The starting design was a 120-residue nanobody set against the strands and neighboring loops of a polyketide cyclase from an unclassified Rhizobacter. All structures and binding effects described here were computed, not measured.

Target sequence: MLQDVRIVTTSIAVPWQVVYEFARQPSLLPQWASGLAAGIVEEDGRWFGDSPMGRVQIEMAPDNPYGVLDHDVTLPDGTVFSNPMRAVANGDGCELSFTVFRADGVDSAQFEKDCAHVAGDLQALKRLMESRAHR

Starting nanobody: QVQLQESGGGLVQAGGSLRLSCAASGRTDSIYTMAWFRQTPGKEREFVAAIILRSGSTLYADSVKGRLTISRGNAKNTVSLQMNVLKPDDTAVYYCAANYPNRYKGYAYWGQGTQVTVSS

Predicted structure:
């Protein structure tokens, strides 16, 4: 059975490789991912953050030349949110996309909030990247 | 549908070791995570360990860290739980569970459980 889905995008006036290198680093997530604003810590090569859903484990896709920023967020009971995210070229800049699935048990109102949350985080990353580039 | 079958339970002396296995069958292509839970009589099911099948990444409950190890088995969609330095408190029915991604209201699939008994 297919889940409802929305692809949230933003265009960033910074080369995609620069955006990719910043966004793939778990230690930098608190700067733009609002759910991890309390911080993230590394323990034995694994990354953990405090979130509204509890203490989560975060695993980024391995380093790659394709702009794949997929990441898994694992809850304390082992439940996983799999988050496909990509950075690709848009002219001399970047098009960033994030695929949001409507998880089982999530109603439409909550799904819209989840999508808005992701859109806000992508806008925060855009602002951060563009401000650093104009220095 | 996905069916899960546990094996390897039994009686063991305190300080001993036991290896549990779980095999998934049926429509297994969607399975992303496999996990072990345990339950003692009169208590709620307790998370033990989970593994993401594609990456091999693991997560452990604090109470079992360092003594129990979840790993991918040799066969596709098989996981094992290596249980070392067992204590009487580890006595429980151990359940295999499996899930697909983006389901956070519990695990979608459960095994029947296998009894582990640790004698003092």

Numbering runs sequentially along each chain, without an antibody scheme. In CDR1, Y32 touched target D72 and V80. CDR2 spanned target R46, E59, T74, P76 and V80, while framework F47 rested on target D77. CDR3 reached target D77, the V80 to S82 stretch, A103 and D104. Each round altered the nanobody, starting from the best design so far, called the template.

## Round 1: Y100D

For the Y100D variant, predicted affinity fell sharply. The CDR3 tyrosine had hydrogen-bonded to target D104, and with aspartate there the nanobody could not be placed reliably. Losing the ring may have unsettled the loop, and a negative charge near D104 probably did not help.

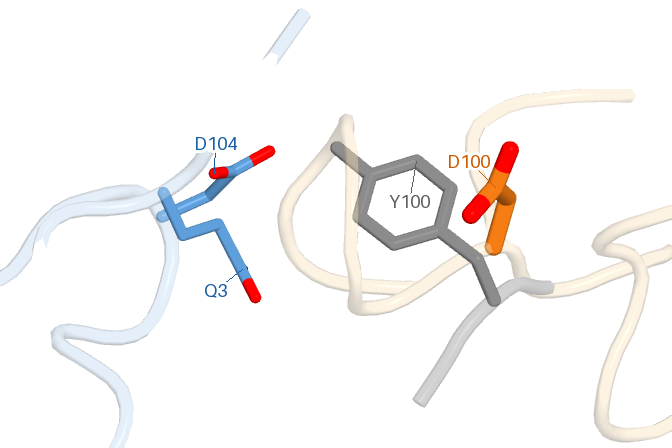
Y100D overlaid on the earlier pose near target Q3 and D104, with the old side chain gray, the new one orange and target residues blue. In every panel, a dashed line is a polar contact in that particular model; the discussion ignores those that don't recur across predictions.

## Round 2: Y104S

Relative to the template, Y104S was predicted to favor complex formation. Like the tyrosine, this CDR3 serine lay against target F81, but it added hydrogen bonds to the backbone of target D104, one from its own backbone. Binder R54 also gained a salt bridge to target D72. The smaller side chain may have let the two loops draw closer. Y104S entered the template.

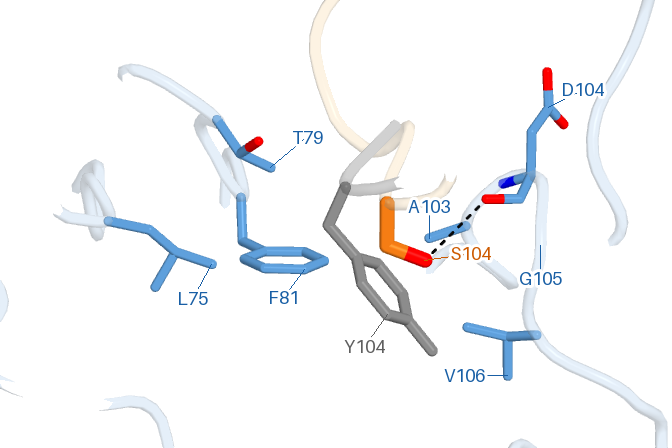
Y104S with target F81, A103 and D104.

## Round 3: N102E

After N102E, computed affinity was much lower. In CDR3, N102 had hydrogen-bonded with target Q3 and the backbones of V80, S82 and D104, while touching F101 and A103. No dependable pose emerged with glutamate, which is longer, charged and unable to donate a side-chain hydrogen bond, all plausible handicaps in so snug a site.

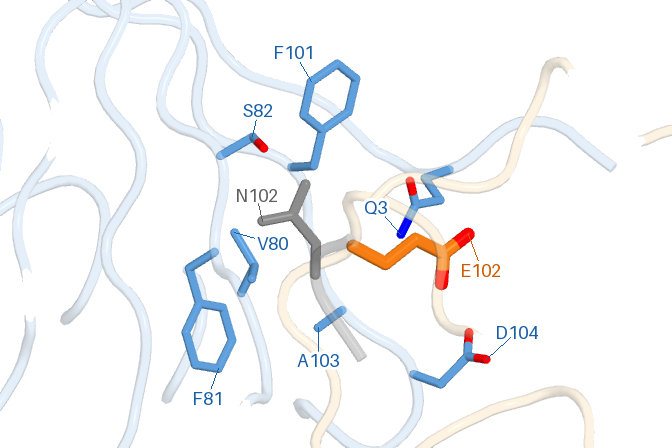
N102E among target Q3, V80, S82, F101 and D104.

## Round 4: Y107R

Compared with the template, the binder carrying Y107R showed a large loss of predicted affinity. Y107 in CDR3 had hydrogen-bonded to the backbone of target D77, and the variant's position on the target was uncertain. Arginine might seem a natural partner for an acidic loop, but it apparently could not replace the rigid ring.

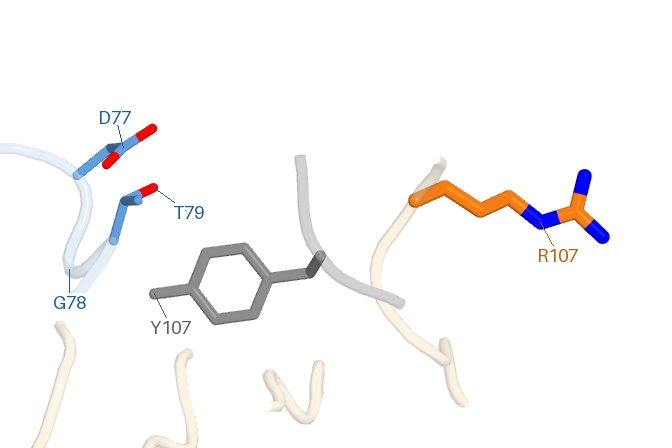
Y107R overlaid on the earlier pose beside target D77, G78 and T79.

## Round 5: K105R

Upon K105R, the complex was predicted to form less readily. This CDR3 side chain moved from target G105 to target L75. Binder R54 lost its salt bridge to target D72, and binder S104 left target F81. The charge was unchanged, so the broader tip of arginine may have shifted the fit.

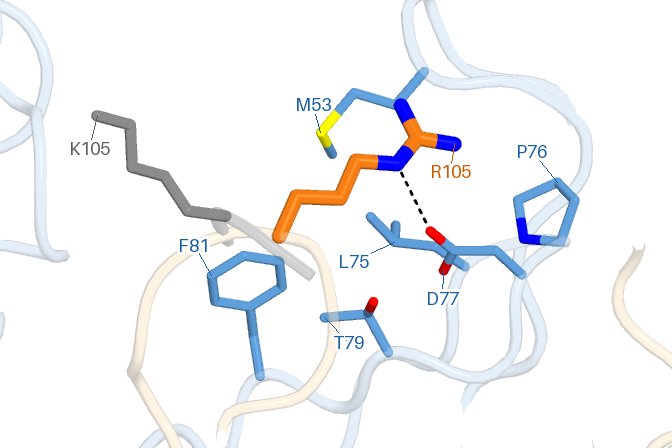
K105R near target L75, T79 and F81, with the old binder overlaid on the new pose.

## Round 6: S55G

Against the target, S55G made for an essentially unchanged binder in the predictions. The CDR2 serine had hydrogen-bonded to target E59, whereas glycine held no lasting contact. That bond seemed dispensable, and the template kept its serine.

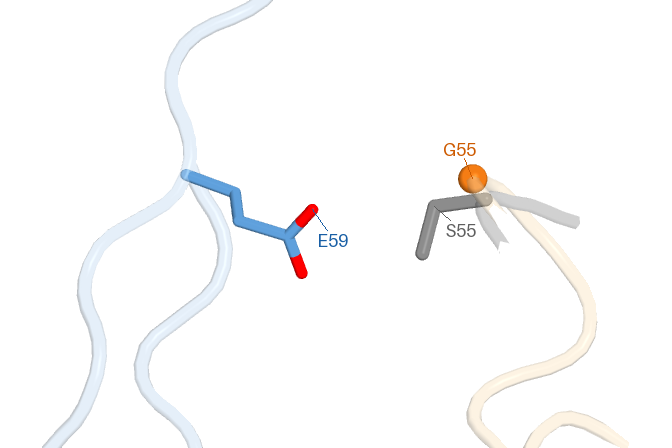
S55G beside target E59.

## Round 7: S30G

For the S30G variant, predicted affinity rose. Neither residue at this CDR1 position made steady contact with the target, but the interface shifted. Binder Y32, T33 and F47 gained packing against target S82, V80 and G78, respectively. Meanwhile binder R54 lost its salt bridge, and binder Y100 let go of target D104. Glycine's backbone freedom may have helped CDR1 settle. S30G was carried forward.

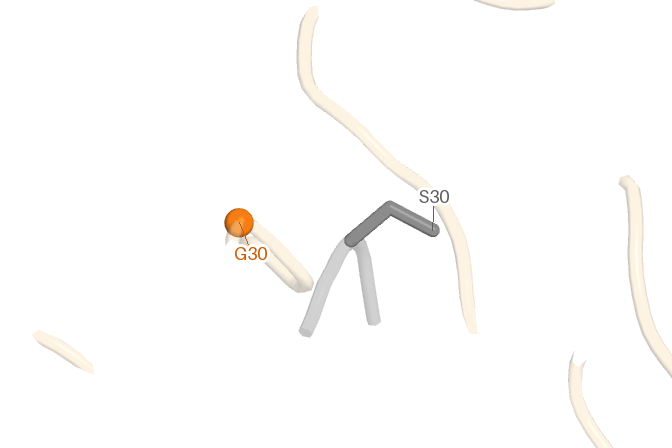
S30G, with no target residue close enough to draw.

## Round 8: N102F and Y107R

Together, N102F and Y107R were predicted to strongly disfavor complex formation. Binder N102 had bonded with target Q3 and S82, and binder Y107 now with the backbone of target G78. The variant had no reliable pose. Phenylalanine lacks asparagine's polar amide, but Y107R had already been damaging alone, so the cost of N102F could not be separated out.

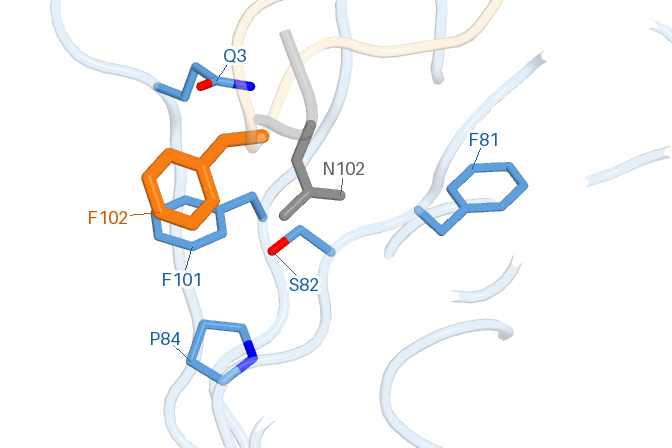
N102F overlaid on the earlier pose near target Q3, S82 and F101.

## Round 9: Y32K

After Y32K, modelled affinity was far lower. The CDR1 tyrosine had hydrogen-bonded to target D72 and lain against D72, V80 and S82. Lysine formed a salt bridge to D72 and still touched V80, but lost S82, and the packing of binder T33, F47 and I52 was reshuffled. A charge pair seemed a poor trade for a ring covering several residues.

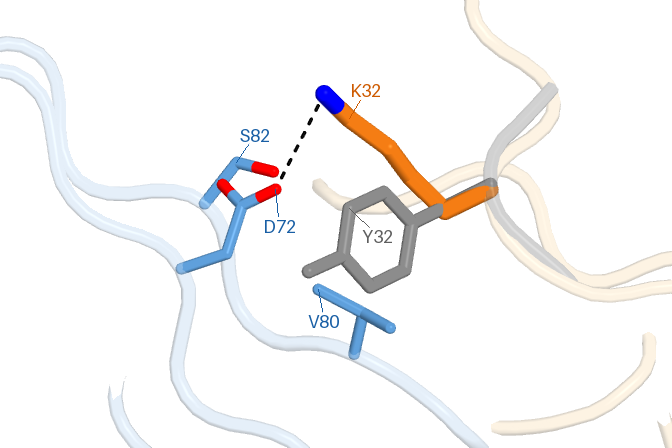
Y32K with target D72, V80 and S82, the old binder overlaid on the new pose.

## Round 10: G106L and Y107Q

The binder carrying G106L and Y107Q showed a steep loss of predicted affinity. In CDR3, the backbone of G106 had hydrogen-bonded to target T79, while Y107 sat against target G78. The variant could not be positioned with confidence. Leucine may have crowded the loop, and glutamine removed the ring, but either could have been responsible.

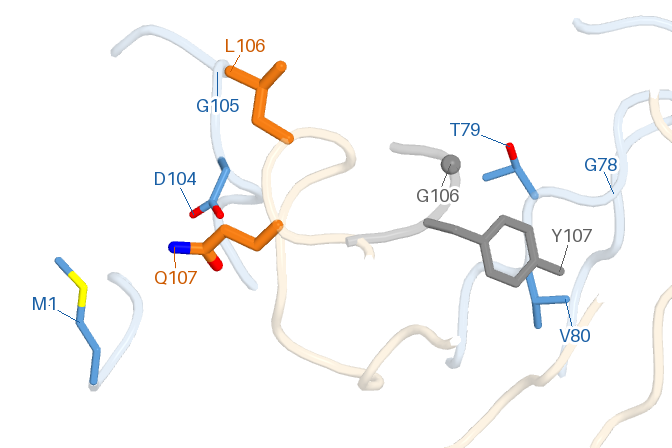
G106L and Y107Q overlaid on the earlier pose near target G78, T79 and V80.

## Round 11: L59Q and N102Q

Upon L59Q and N102Q, the modelled complex formed less readily. In CDR2, Q59 kept leucine's contact with target T74 and added a hydrogen bond to the backbone of target L75. Binder Q102, however, only grazed target V80, F81 and S82, and neighboring R103 lost its backbone bond and salt bridge to target D104. The longer amide at 102 looked the likelier cause, though neither substitution was tried alone.

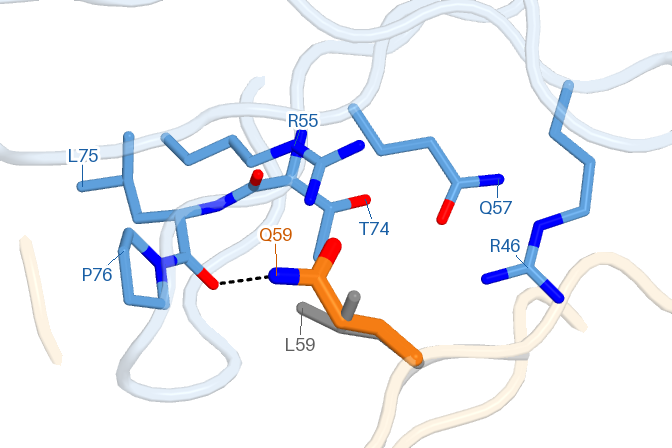
L59Q near target T74, L75 and P76.

## Round 12: A50V and S55R

Against the target, A50V with S55R made for a better predicted binder. Where alanine had brushed target G78, binder V50 lightly touched T74 and V80 as well. Serine 55 had bonded only to target E59; arginine lay along E59, hydrogen-bonded to the backbones of E59 and M60, and formed a salt bridge to D72. Binder F47 gained target P76, while binder G106 lost its bond to target T79.

A long, positive side chain plausibly suited this acidic patch, although the credit belonged to the pair. Both substitutions joined the template.

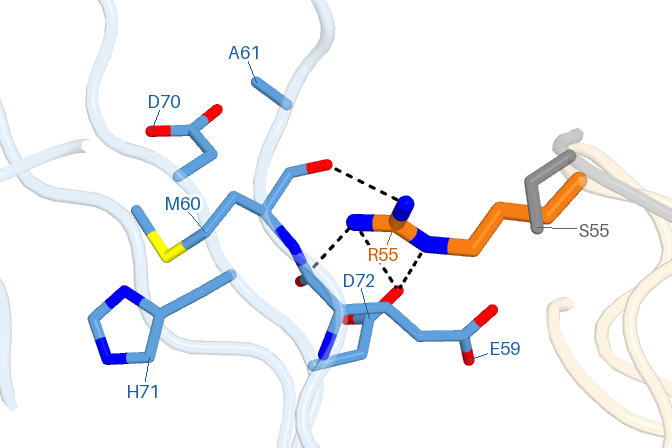
S55R with target E59, M60 and D72.

## Round 13: V50A and R103S

For the variant with V50A and R103S, computed affinity fell steeply. Alanine again only skimmed target G78. In CDR3, serine made just glancing contacts, giving up arginine's salt bridge and backbone bond to target D104. Other packing shifted too. Since earlier templates had accommodated alanine at 50, the lost arginine was the stronger suspect, but its effect was not isolated.

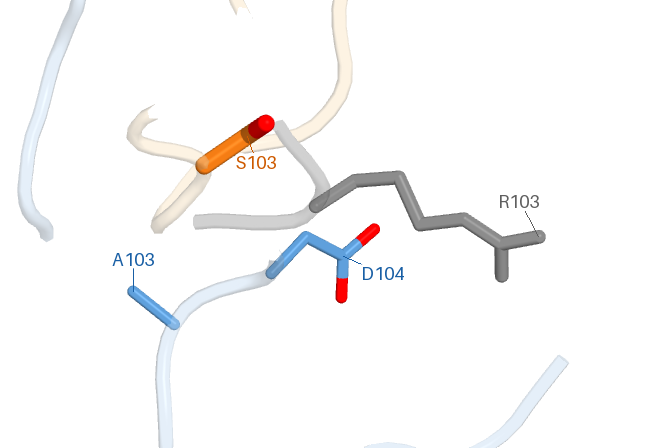
R103S near target A103 and D104, with the old binder overlaid on the new pose.

## Round 14: Y100G

Relative to the template, Y100G was predicted to disfavor complex formation markedly. By now Y100 had no steady target contact, and glycine made none either. Yet binder N102 lost its hydrogen bonds to target Q3 and S82, and binder R103 lost its salt bridge. Taken with Y100D, this suggested that the ring held CDR3 in shape.

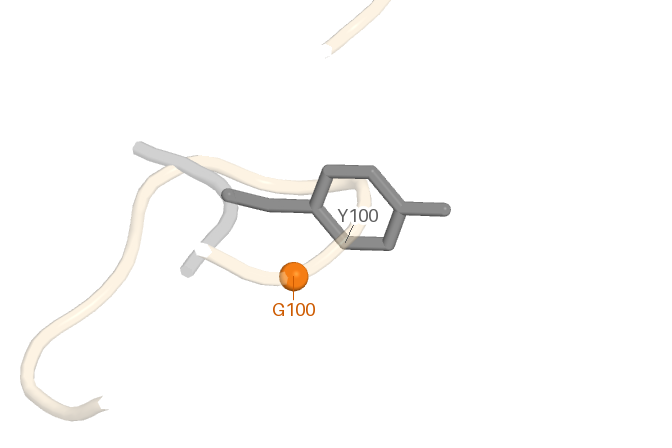
Y100G, with no target residue near enough to be shown.

## Round 15: I52T

After I52T, expected affinity was much lower. The CDR2 isoleucine had nestled against target D72 and V80, whereas threonine scarcely reached D72. Binder R55 lost its packing and backbone bond with target E59, and binder F47 left target P76, despite new CDR2 contacts at target Q57. The smaller, more polar residue probably left this spot underfilled.

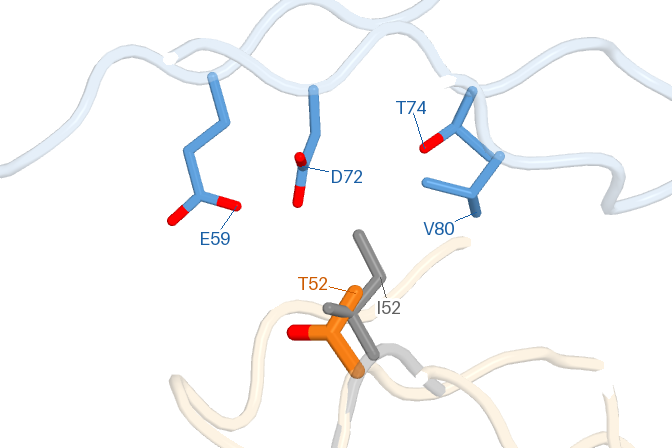
I52T among target E59, D72, T74 and V80.

## Round 16: K105I

The binder carrying K105I showed no appreciable change in predicted affinity. Lysine had rested on target V106, while isoleucine made only faint contacts there and nearby. Binder G106 regained its bond to target T79, and binder F47 lost target P76. A positive charge at 105 seemed unnecessary, and the template stayed as it was.

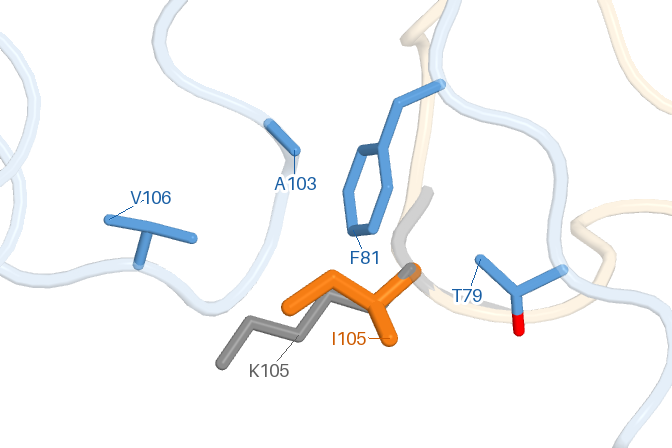
K105I near target T79, F81, A103 and V106.

## The final design and what the target favors

The best design came from round 12 and carried S30G, A50V, S55R and Y104S. It was predicted to bind far better than the start, with a confidently modelled interface.

Final nanobody: QVQLQESGGGLVQAGGSLRLSCAASGRTDGIYTMAWFRQTPGKEREFVAVIILRRGSTLYADSVKGRLTISRGNAKNTVSLQMNVLKPDDTAVYYCAANYPNRSKGYAYWGQGTQVTVSS

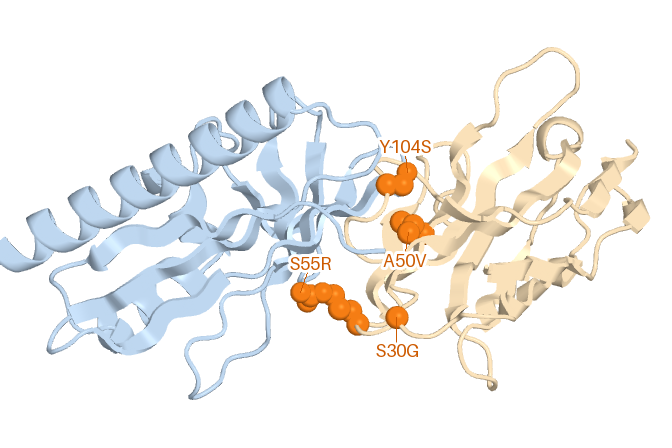
The final complex, with the target pale blue, the binder pale orange and side chains that differ from the start as orange spheres.

The predictions favor covering target D72 and V80 with well-fitted, largely nonpolar side chains: an aromatic that can hydrogen-bond at binder 32 and isoleucine at 52. Binder F47 and Y107 meet the target's P76 to G78 turn, and binder T58 and L59 hold target R46 and T74. In CDR3, the models prefer a short, neutral amide at 102 facing target S82, small serine at 104, and tyrosine at 100, apparently as a support. Glycine is favored at 30.

Arginine appears to suit binder 55, between target E59 and D72, and binder 103, beside target D104, although both cases rest on paired substitutions that also changed position 50. Positive charge is no general recipe, since lysine at 32 and arginine at 105 or 107 all lowered predicted affinity. The predictions also argue against acids at 100 or 102, shrinking I52, and stripping out Y100 merely because it makes no steady contact with the target.